Designing a minibinder against ribonuclease VapC

The starting design is a 74-residue minibinder that lays two helices against ribonuclease VapC from an Actinomycetota bacterium. All structures and binding effects described here are inferred by computation, not observed in experiments.

Target sequence: MCRDEGAHGGPGRQGVSVGYVESSALVKLAINEPEAPSLRQAIRSHDQLATSELAFLEVGRAARRDDGDDGLARTRAVMLPFVPVTIDRRILEAAVGIDPTTLRSLDAIHVATALGLQMPDLVFYSYDQRTISAAEANGLTVASPGA

Starting binder: MKKKFTLEELEELWEEFLDFYVRTIESFEKLIKSTGDPEAKSYYEKLRDYFRSQSEEYEEEYEELLERAEREEQ

In silico complex, binder last:
């Protein structure tokens, strides 16, 4: 019998609260949109913060467009405490299956990444209506503080 | 046109996210102490070490950002 050695940081981690913040929400923090104070307050309740490794690309490009190198620097500051979950084959295959098929591929990756953490108390933070709907349909608890 | 951060807002942003960063490290240290599974413990140690490695270059960038913002607000 092989030992079961695959449970690190995954399902069954009781007492750890995780906030998953996808790119539409992270952008608000980096460019100081009106929802940013409410979002900062909400995520303080979590023991850990997570996002996709993809988020640096998405947020960095948006913030750089907004305010150049200063925007990029703020992206690094905002993302500092976040676990950047690696996109592997398992997540890509899960993202292919996320409905509806009109959801953008990058948004499907965020939903699949959050689901792949297998944490029933996870809160998924988004302000994009299509992503919110897909996350809720897949059983994620979604929050959009200050919206 | 989107409003840029004031110096006060930048200081608040940076301080709050450094606080989140410290709490992230503390959360993993707590897991390291309480976890009996050696593989899970090793994973948490790798994450803790990843976060600890981020600090020096990040602090330099923060100081540069504050200096630029201070000049622009004067």

The binder's first helix supplies most of the interface. Its Phe17, Phe20 and Tyr21 gather around target Pro81, while its Glu16 and Asp19 pair with target arginines. The binder's opening loop rests Phe5 against target Ala30, Ile31, Asn32 and Arg74, and its second helix runs alongside the target's stretch from Asp70 to Pro84. Each mutant is compared with the reference, the best design so far, which is initially this one.

What does p.Lys3His/p.Lys4Arg/p.Thr24Ala do? It is predicted to impair binding greatly. In the reference, binder Lys3 has no stable contact, Lys4 leans on target Asp67, and Thr24 hydrogen-bonds to the backbone of target Pro81. Alanine lacks the hydroxyl for that bond, a possible cost, but the mutant cannot be placed reliably on the target.

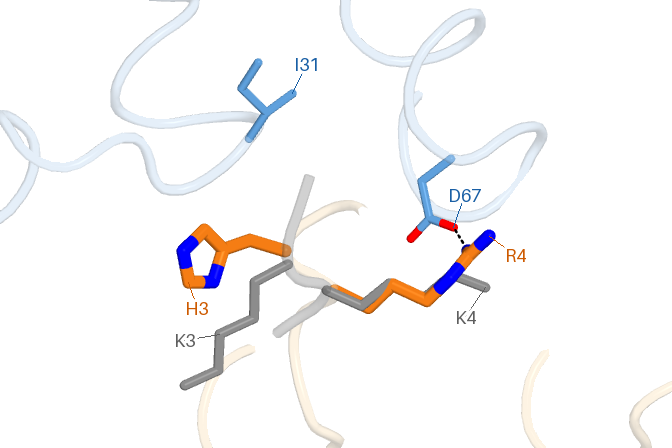
The p.Lys4Arg/p.Lys3His swaps near target Ile31 and Asp67, with old side chains gray, new ones orange and target residues blue. Throughout, dashed lines are the polar contacts of just the one model drawn; only those that persist from model to model count as bonds in the text.

How does p.Asp19His/p.Phe28Leu/p.Tyr58Asn fare? Predicted binding is severely impaired, and no dependable pose emerges. The swaps remove the charge that paired with target Arg44, the ring against target Gln48 and Val83, and the ring against target Ala77 and Leu80. Any of these losses could matter.

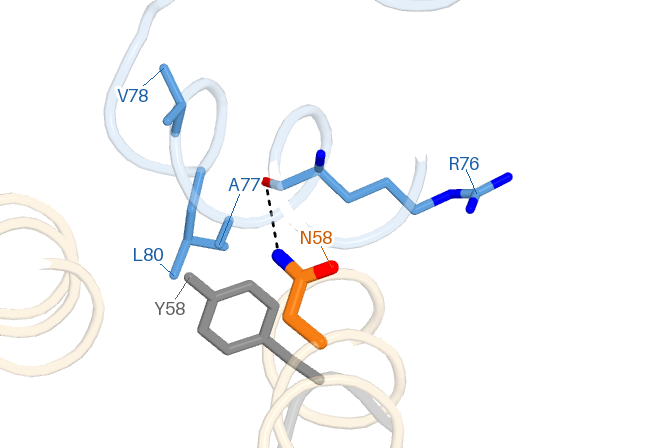
The p.Tyr58Asn swap beside target Arg76, Ala77, Val78 and Leu80.

What follows from p.Lys2Ala/p.Lys4Asn/p.Leu10Phe? It is predicted to impair binding sharply. The binder's loop loses positive charge near target Asp67, and a bulky ring replaces the leucine against target Arg74. Either might be unfavorable, but the mutant's position is too uncertain to tell.

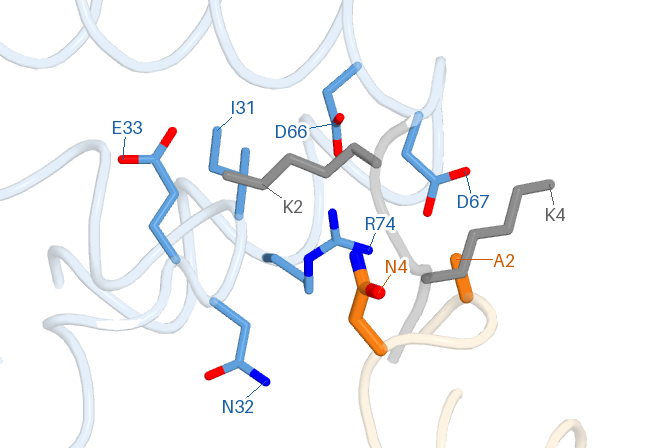
The p.Lys4Asn/p.Lys2Ala swaps near target Ile31, Asn32, Asp66 and Asp67.

What about p.Leu13Ile/p.Arg23Lys/p.Glu39Leu? Modelled binding is greatly impaired. Binder Leu13 rested on target Arg74, whereas isoleucine, which branches closer to the backbone, only grazes target Arg40. Binder Lys23 preserves the hydrogen bonds to the backbone of target Arg44 and His46, and position 39 stays off the interface. Binder Asp19 also loses its salt bridge to target Arg44, so both packing and charge pairing may contribute.

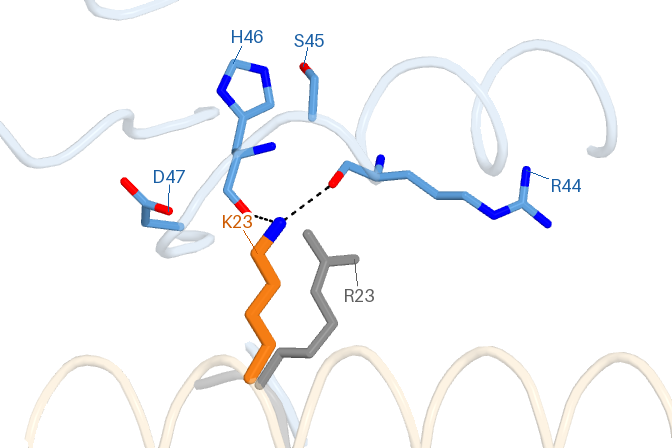
The p.Arg23Lys swap beside target Arg44, Ser45, His46 and Asp47.

How does p.Tyr21Gln/p.Glu39Ala/p.Arg68Leu compare? It is predicted to impair binding heavily, leaving no trustworthy pose. Polar glutamine is probably a poor substitute for the ring against target Leu80 and Pro81, and leucine cannot reproduce binder Arg68's salt bridge to target Asp70.

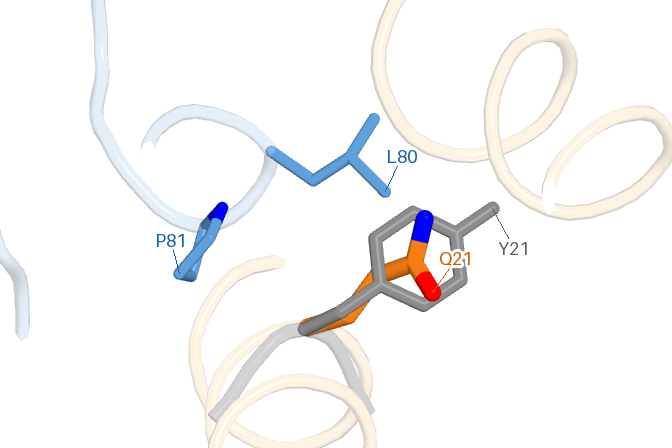
The p.Tyr21Gln swap beside target Leu80 and Pro81.

What happens with p.Phe5Met/p.Tyr21Phe/p.Glu61Lys? A large impairment of binding is predicted. The binder gives up its loop ring against target Ala30 and Ile31, loses the hydroxyl at position 21, and gains a positive charge near target Arg76. Without a reliable model of the complex, these remain only candidate causes.

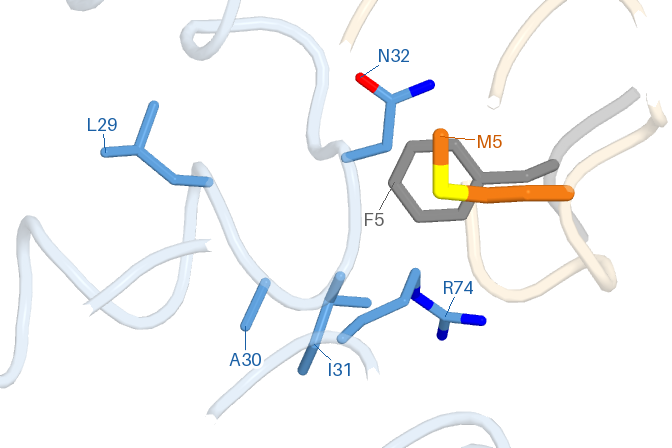
The p.Phe5Met swap among target Ala30, Ile31, Asn32 and Arg74.

What does the pair p.Lys3His/p.Arg23Lys do? It is predicted to impair binding. Binder His3 only brushes target Asp67, and Lys23 retains the bonds to the target backbone. As in the earlier mutant carrying Lys23, binder Asp19 loses its salt bridge to target Arg44, which may explain the decline.

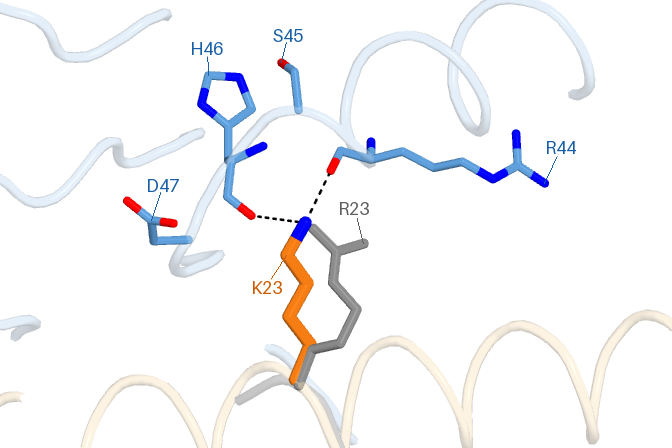
The p.Arg23Lys swap alongside target Arg44 through Asp47.

Where does p.Phe17His/p.Glu39Phe/p.Glu61Tyr lead? Computed binding is severely impaired, with no credible placement. Binder Phe17 normally nestles among target Leu29, Arg40, Val78 and Pro81, a largely nonpolar site that probably suits the smaller, more polar histidine poorly. The replaced glutamates had little or no target contact, though their swaps may also count.

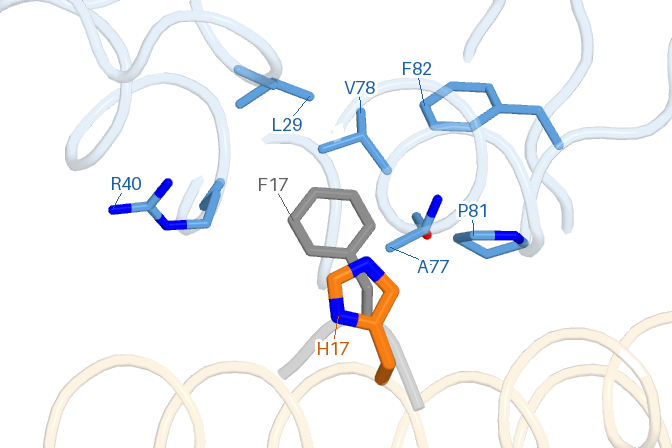
The p.Phe17His swap among target Leu29, Arg40, Val78 and Pro81.

And p.Lys2Pro/p.Phe17Trp/p.Glu61Leu? It is predicted to impair binding greatly, and its pose is unresolved. Of the replaced binder residues, only Phe17 was firmly engaged, so one possibility is that the larger tryptophan fits its site badly.

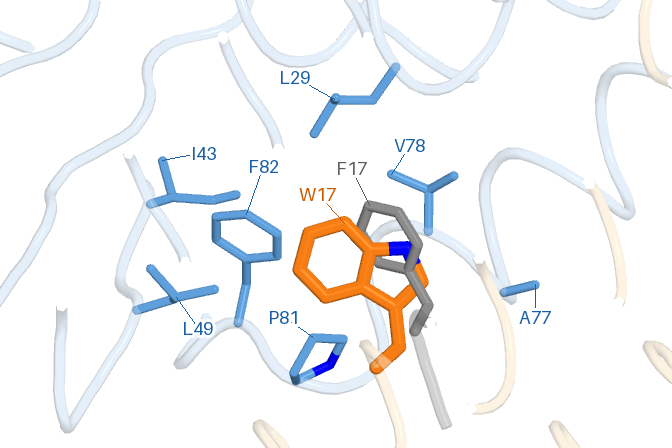
The p.Phe17Trp swap among target Leu29, Ile43, Val78 and Pro81.

What comes of p.Phe20Leu/p.Leu65Met? It is predicted to improve binding and becomes the reference. Binder Leu20 keeps the packing against target Ile43, Arg44 and Pro81 but no longer reaches Leu49. In the binder's second helix, Leu65 skimmed target Asp70, and Met65 finds no lasting partner here. Binder Glu16 also loses its salt bridge to target Arg44. Leucine may fit more comfortably than the ring, but the contacts do not explain the gain.

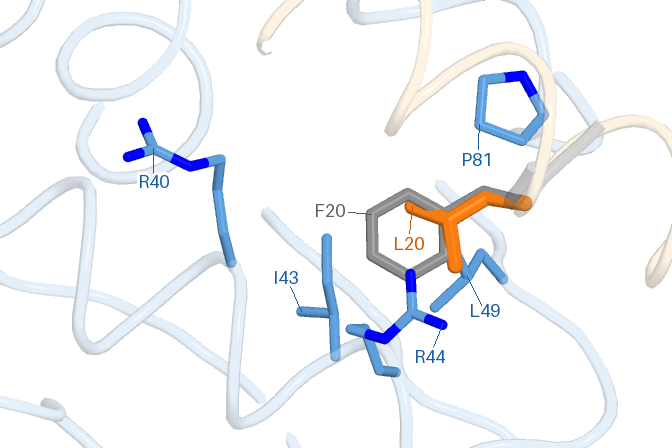
The p.Phe20Leu swap among target Ile43, Arg44, Leu49 and Pro81.

How does p.Phe51Met/p.Glu61Leu fare? Predicted binding is essentially unchanged, so the reference stays. Binder Met51 holds target Pro81 and Val83 but lets go of Phe82. Binder Leu61 still touches target Arg76, without the salt bridge that Glu61 makes in this reference. New packing, including binder Leu47 against target Val83, may offset these losses.

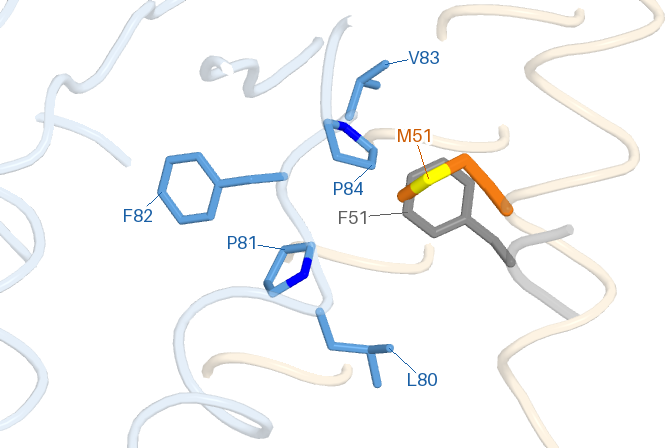
The p.Phe51Met swap beside target Pro81, Phe82 and Val83.

What about p.Lys4Arg/p.Phe51Met/p.Gln54Asn? Modelled binding improves, and all three swaps are carried forward. Binder Arg4 does what lysine does in the current reference: it lies against target Ile31, bonds through its backbone to Asn32 and pairs with Asp66. Binder Met51 again covers target Pro81 and Val83. The shorter Asn54 withdraws from target Leu80, which binder Trp14 now reaches. This nonpolar repacking may help, but no single swap can be credited.

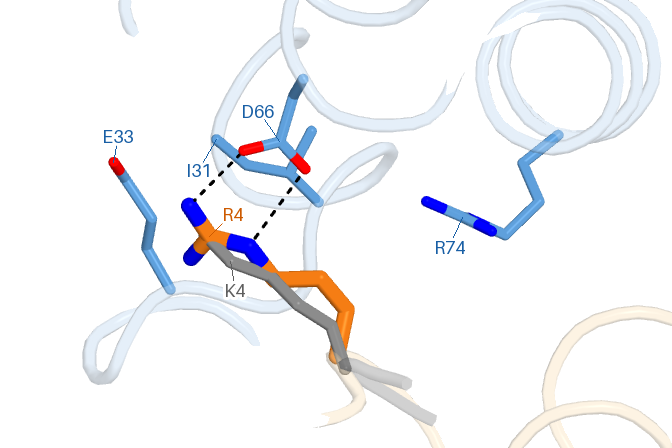
The p.Lys4Arg swap near target Ile31, Glu33, Asp66 and Arg74.

What does p.Lys3His/p.Tyr21Leu/p.Arg23Lys bring? It is predicted to improve binding and takes over as the reference. Binder His3 makes no stable contact, while Leu21 preserves the packing on target Leu80 and Pro81. Binder Lys23 keeps its bonds to the target backbone without arginine's close approach to the like-charged target Arg44. His3 and Lys23 together were unfavorable earlier, so the difference may lie in Leu21 or in the swaps adopted since.

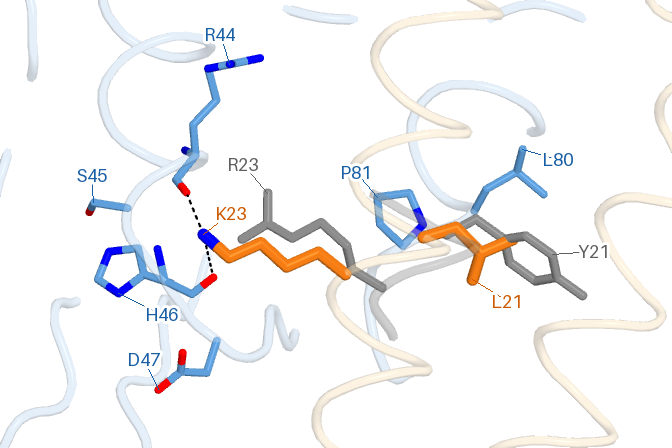
The p.Arg23Lys/p.Tyr21Leu swaps near target Arg44, His46, Leu80 and Pro81.

How does p.Phe17Trp/p.Asp19Glu compare? It is predicted to impair binding. Binder Trp17 adds target Ala77 to its neighbors, and Glu19 forms a salt bridge with target Arg44. However, binder Arg4 parts from target Ile31 and Asp66, and binder Leu13 from target Arg74. The larger ring may gain local contact at the expense of the fit farther away.

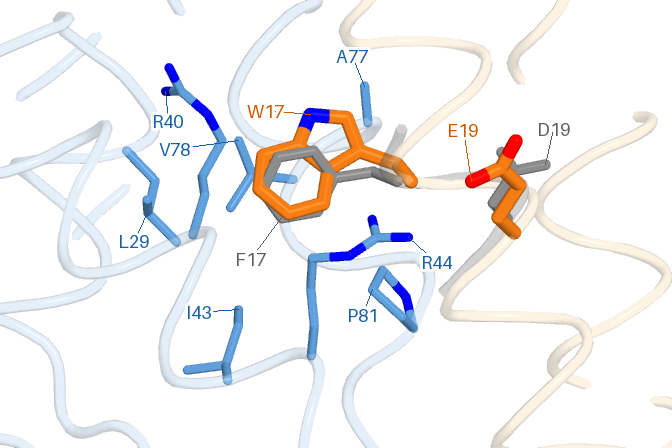
The p.Phe17Trp/p.Asp19Glu swaps near target Leu29, Arg40, Arg44 and Ala77.

What happens with p.Phe17Trp/p.Tyr43Arg? Computed binding is impaired. Binder position 43 stays off the interface, while Trp17 gains target Ala77 and loses Pro81. Binder Leu13 again leaves target Arg74 for Arg40, strengthening the inference that tryptophan disturbs the seating of the first helix.

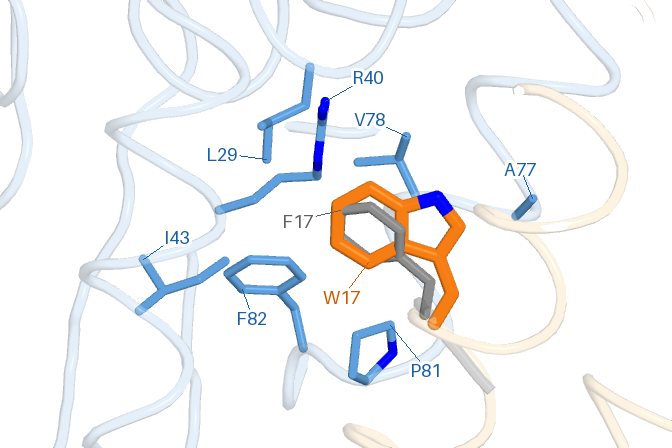
The p.Phe17Trp swap among target Leu29, Arg40, Ala77 and Pro81.

What follows from p.Leu31Gln/p.Ser34Glu/p.Glu61Leu? It is predicted to impair binding. Binder Gln31 turns leucine's glancing contacts into packing on target Val16 and a hydrogen bond to Gln48, while binder position 34 remains unengaged. Binder Leu61 lies against target Arg76 and Leu80 but forfeits the salt bridge. That may contribute, although the same swap appeared in an earlier mutant that made no difference.

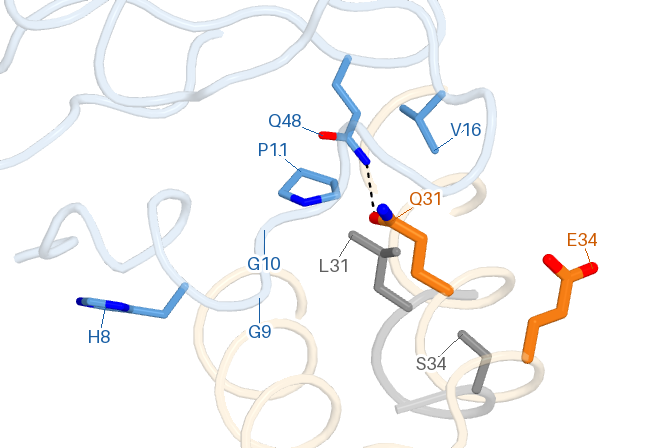
The p.Leu31Gln/p.Ser34Glu swaps near target Pro11, Val16 and Gln48.

And p.Phe5Met/p.Tyr43Arg? Predicted binding is greatly impaired. Binder Met5 retains target Asn32 and Arg74 but loses Ala30 and Ile31, and the neighboring binder residues Lys2 and Arg4 lose hydrogen bonds to the target. With binder Arg43 again making no stable contact, the likeliest reading is that the flat, rigid phenylalanine ring anchors the loop.

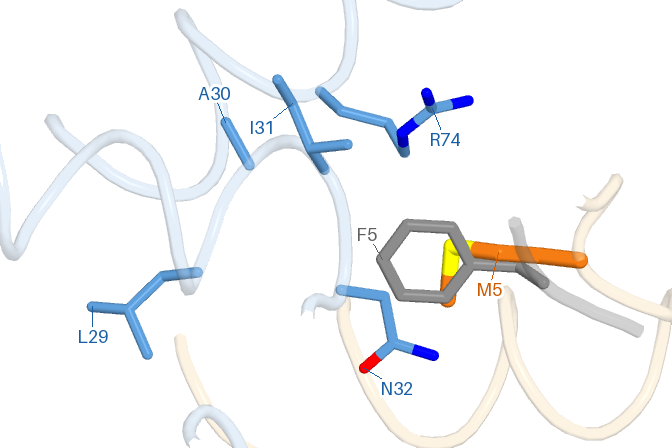
The p.Phe5Met swap beside target Ala30, Ile31, Asn32 and Arg74.

What does p.Leu13Phe/p.Phe17Trp/p.Lys23Glu do? It is predicted to impair binding severely. Binder Phe13 adds target Ala77 and binder Trp17 adds target Phe82, while Glu23 trades the bonds to the target backbone for a salt bridge with Arg44. The whole binder shifts, suggesting that the extra bulk, the lost hydrogen bonds or both unseat it.

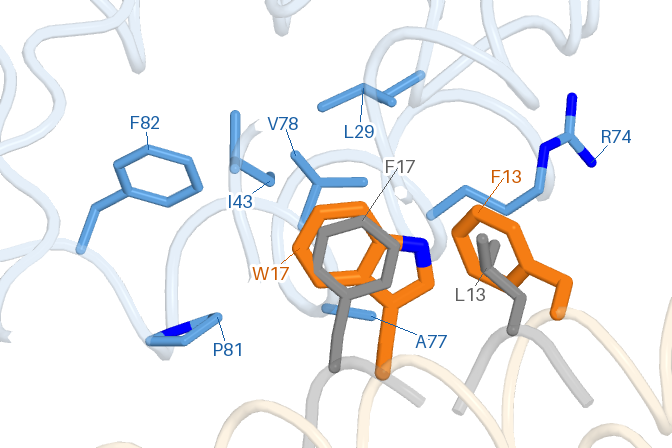
The p.Phe17Trp/p.Leu13Phe swaps among target Arg74, Ala77, Val78 and Phe82.

How does p.Phe17Thr/p.Glu61Lys/p.Arg68Glu fare? Modelled binding is heavily impaired. Of phenylalanine's neighbors, the small Thr17 reaches only target Pro81. The charge reversals on the binder's second helix break the salt bridges to target Arg76 and Asp70. An underfilled site and mismatched charges probably share the blame.

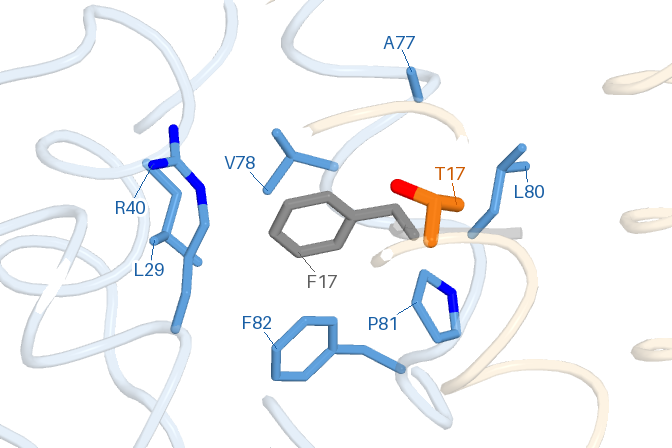
The p.Phe17Thr swap among target Leu29, Arg40, Val78 and Pro81.

Which design is best overall? It is the one carrying p.Lys3His/p.Lys4Arg/p.Phe20Leu/p.Tyr21Leu/p.Arg23Lys/p.Phe51Met/p.Gln54Asn/p.Leu65Met. Together these swaps are predicted to improve binding greatly over the start, and the interface is modelled with confidence.

Final binder: MKHRFTLEELEELWEEFLDLLVKTIESFEKLIKSTGDPEAKSYYEKLRDYMRSNSEEYEEEYEEMLERAEREEQ

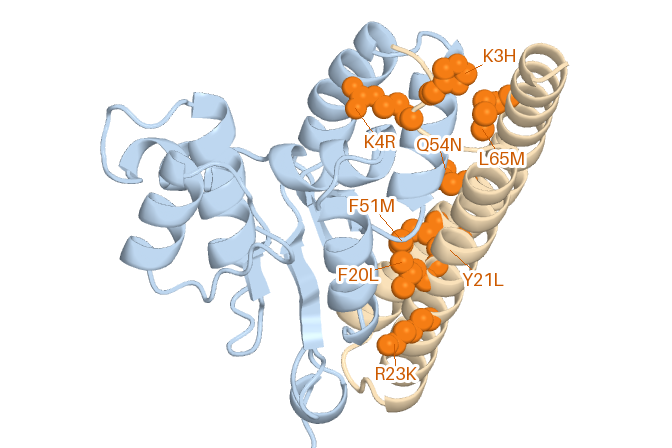
The final complex, with the target pale blue, the binder pale orange and side chains that differ from the start as orange spheres.

What does this target want from a binder? The predictions favor phenylalanine at binder position 5, against target Ala30 and Ile31, and at position 17, among target Leu29, Arg40, Val78 and Pro81. Every mutant replacing either ring fares worse, though each also carries other swaps. Around target Pro81, they favor a combination of medium-sized nonpolar side chains: binder Leu20, Leu21 and Met51. Binder Leu13, Trp14 and Phe28 extend the packing, and in the final model Tyr62 and Met65 both rest on target Arg74.

At the edges, the favored design matches charges, pairing binder Arg4 with target Asp66 and, in the same order, Glu16 with Arg40, Glu61 with Arg76 and Arg68 with Asp70. It also keeps hydrogen-bond donors at binder positions 23 and 24 for the target's backbone. The predictions argue against larger or more polar residues at binder position 17, methionine at 5, and charge reversals at 23, 61 and 68. They also discourage adding local contacts at the cost of the opening loop's hold or the first helix's seating.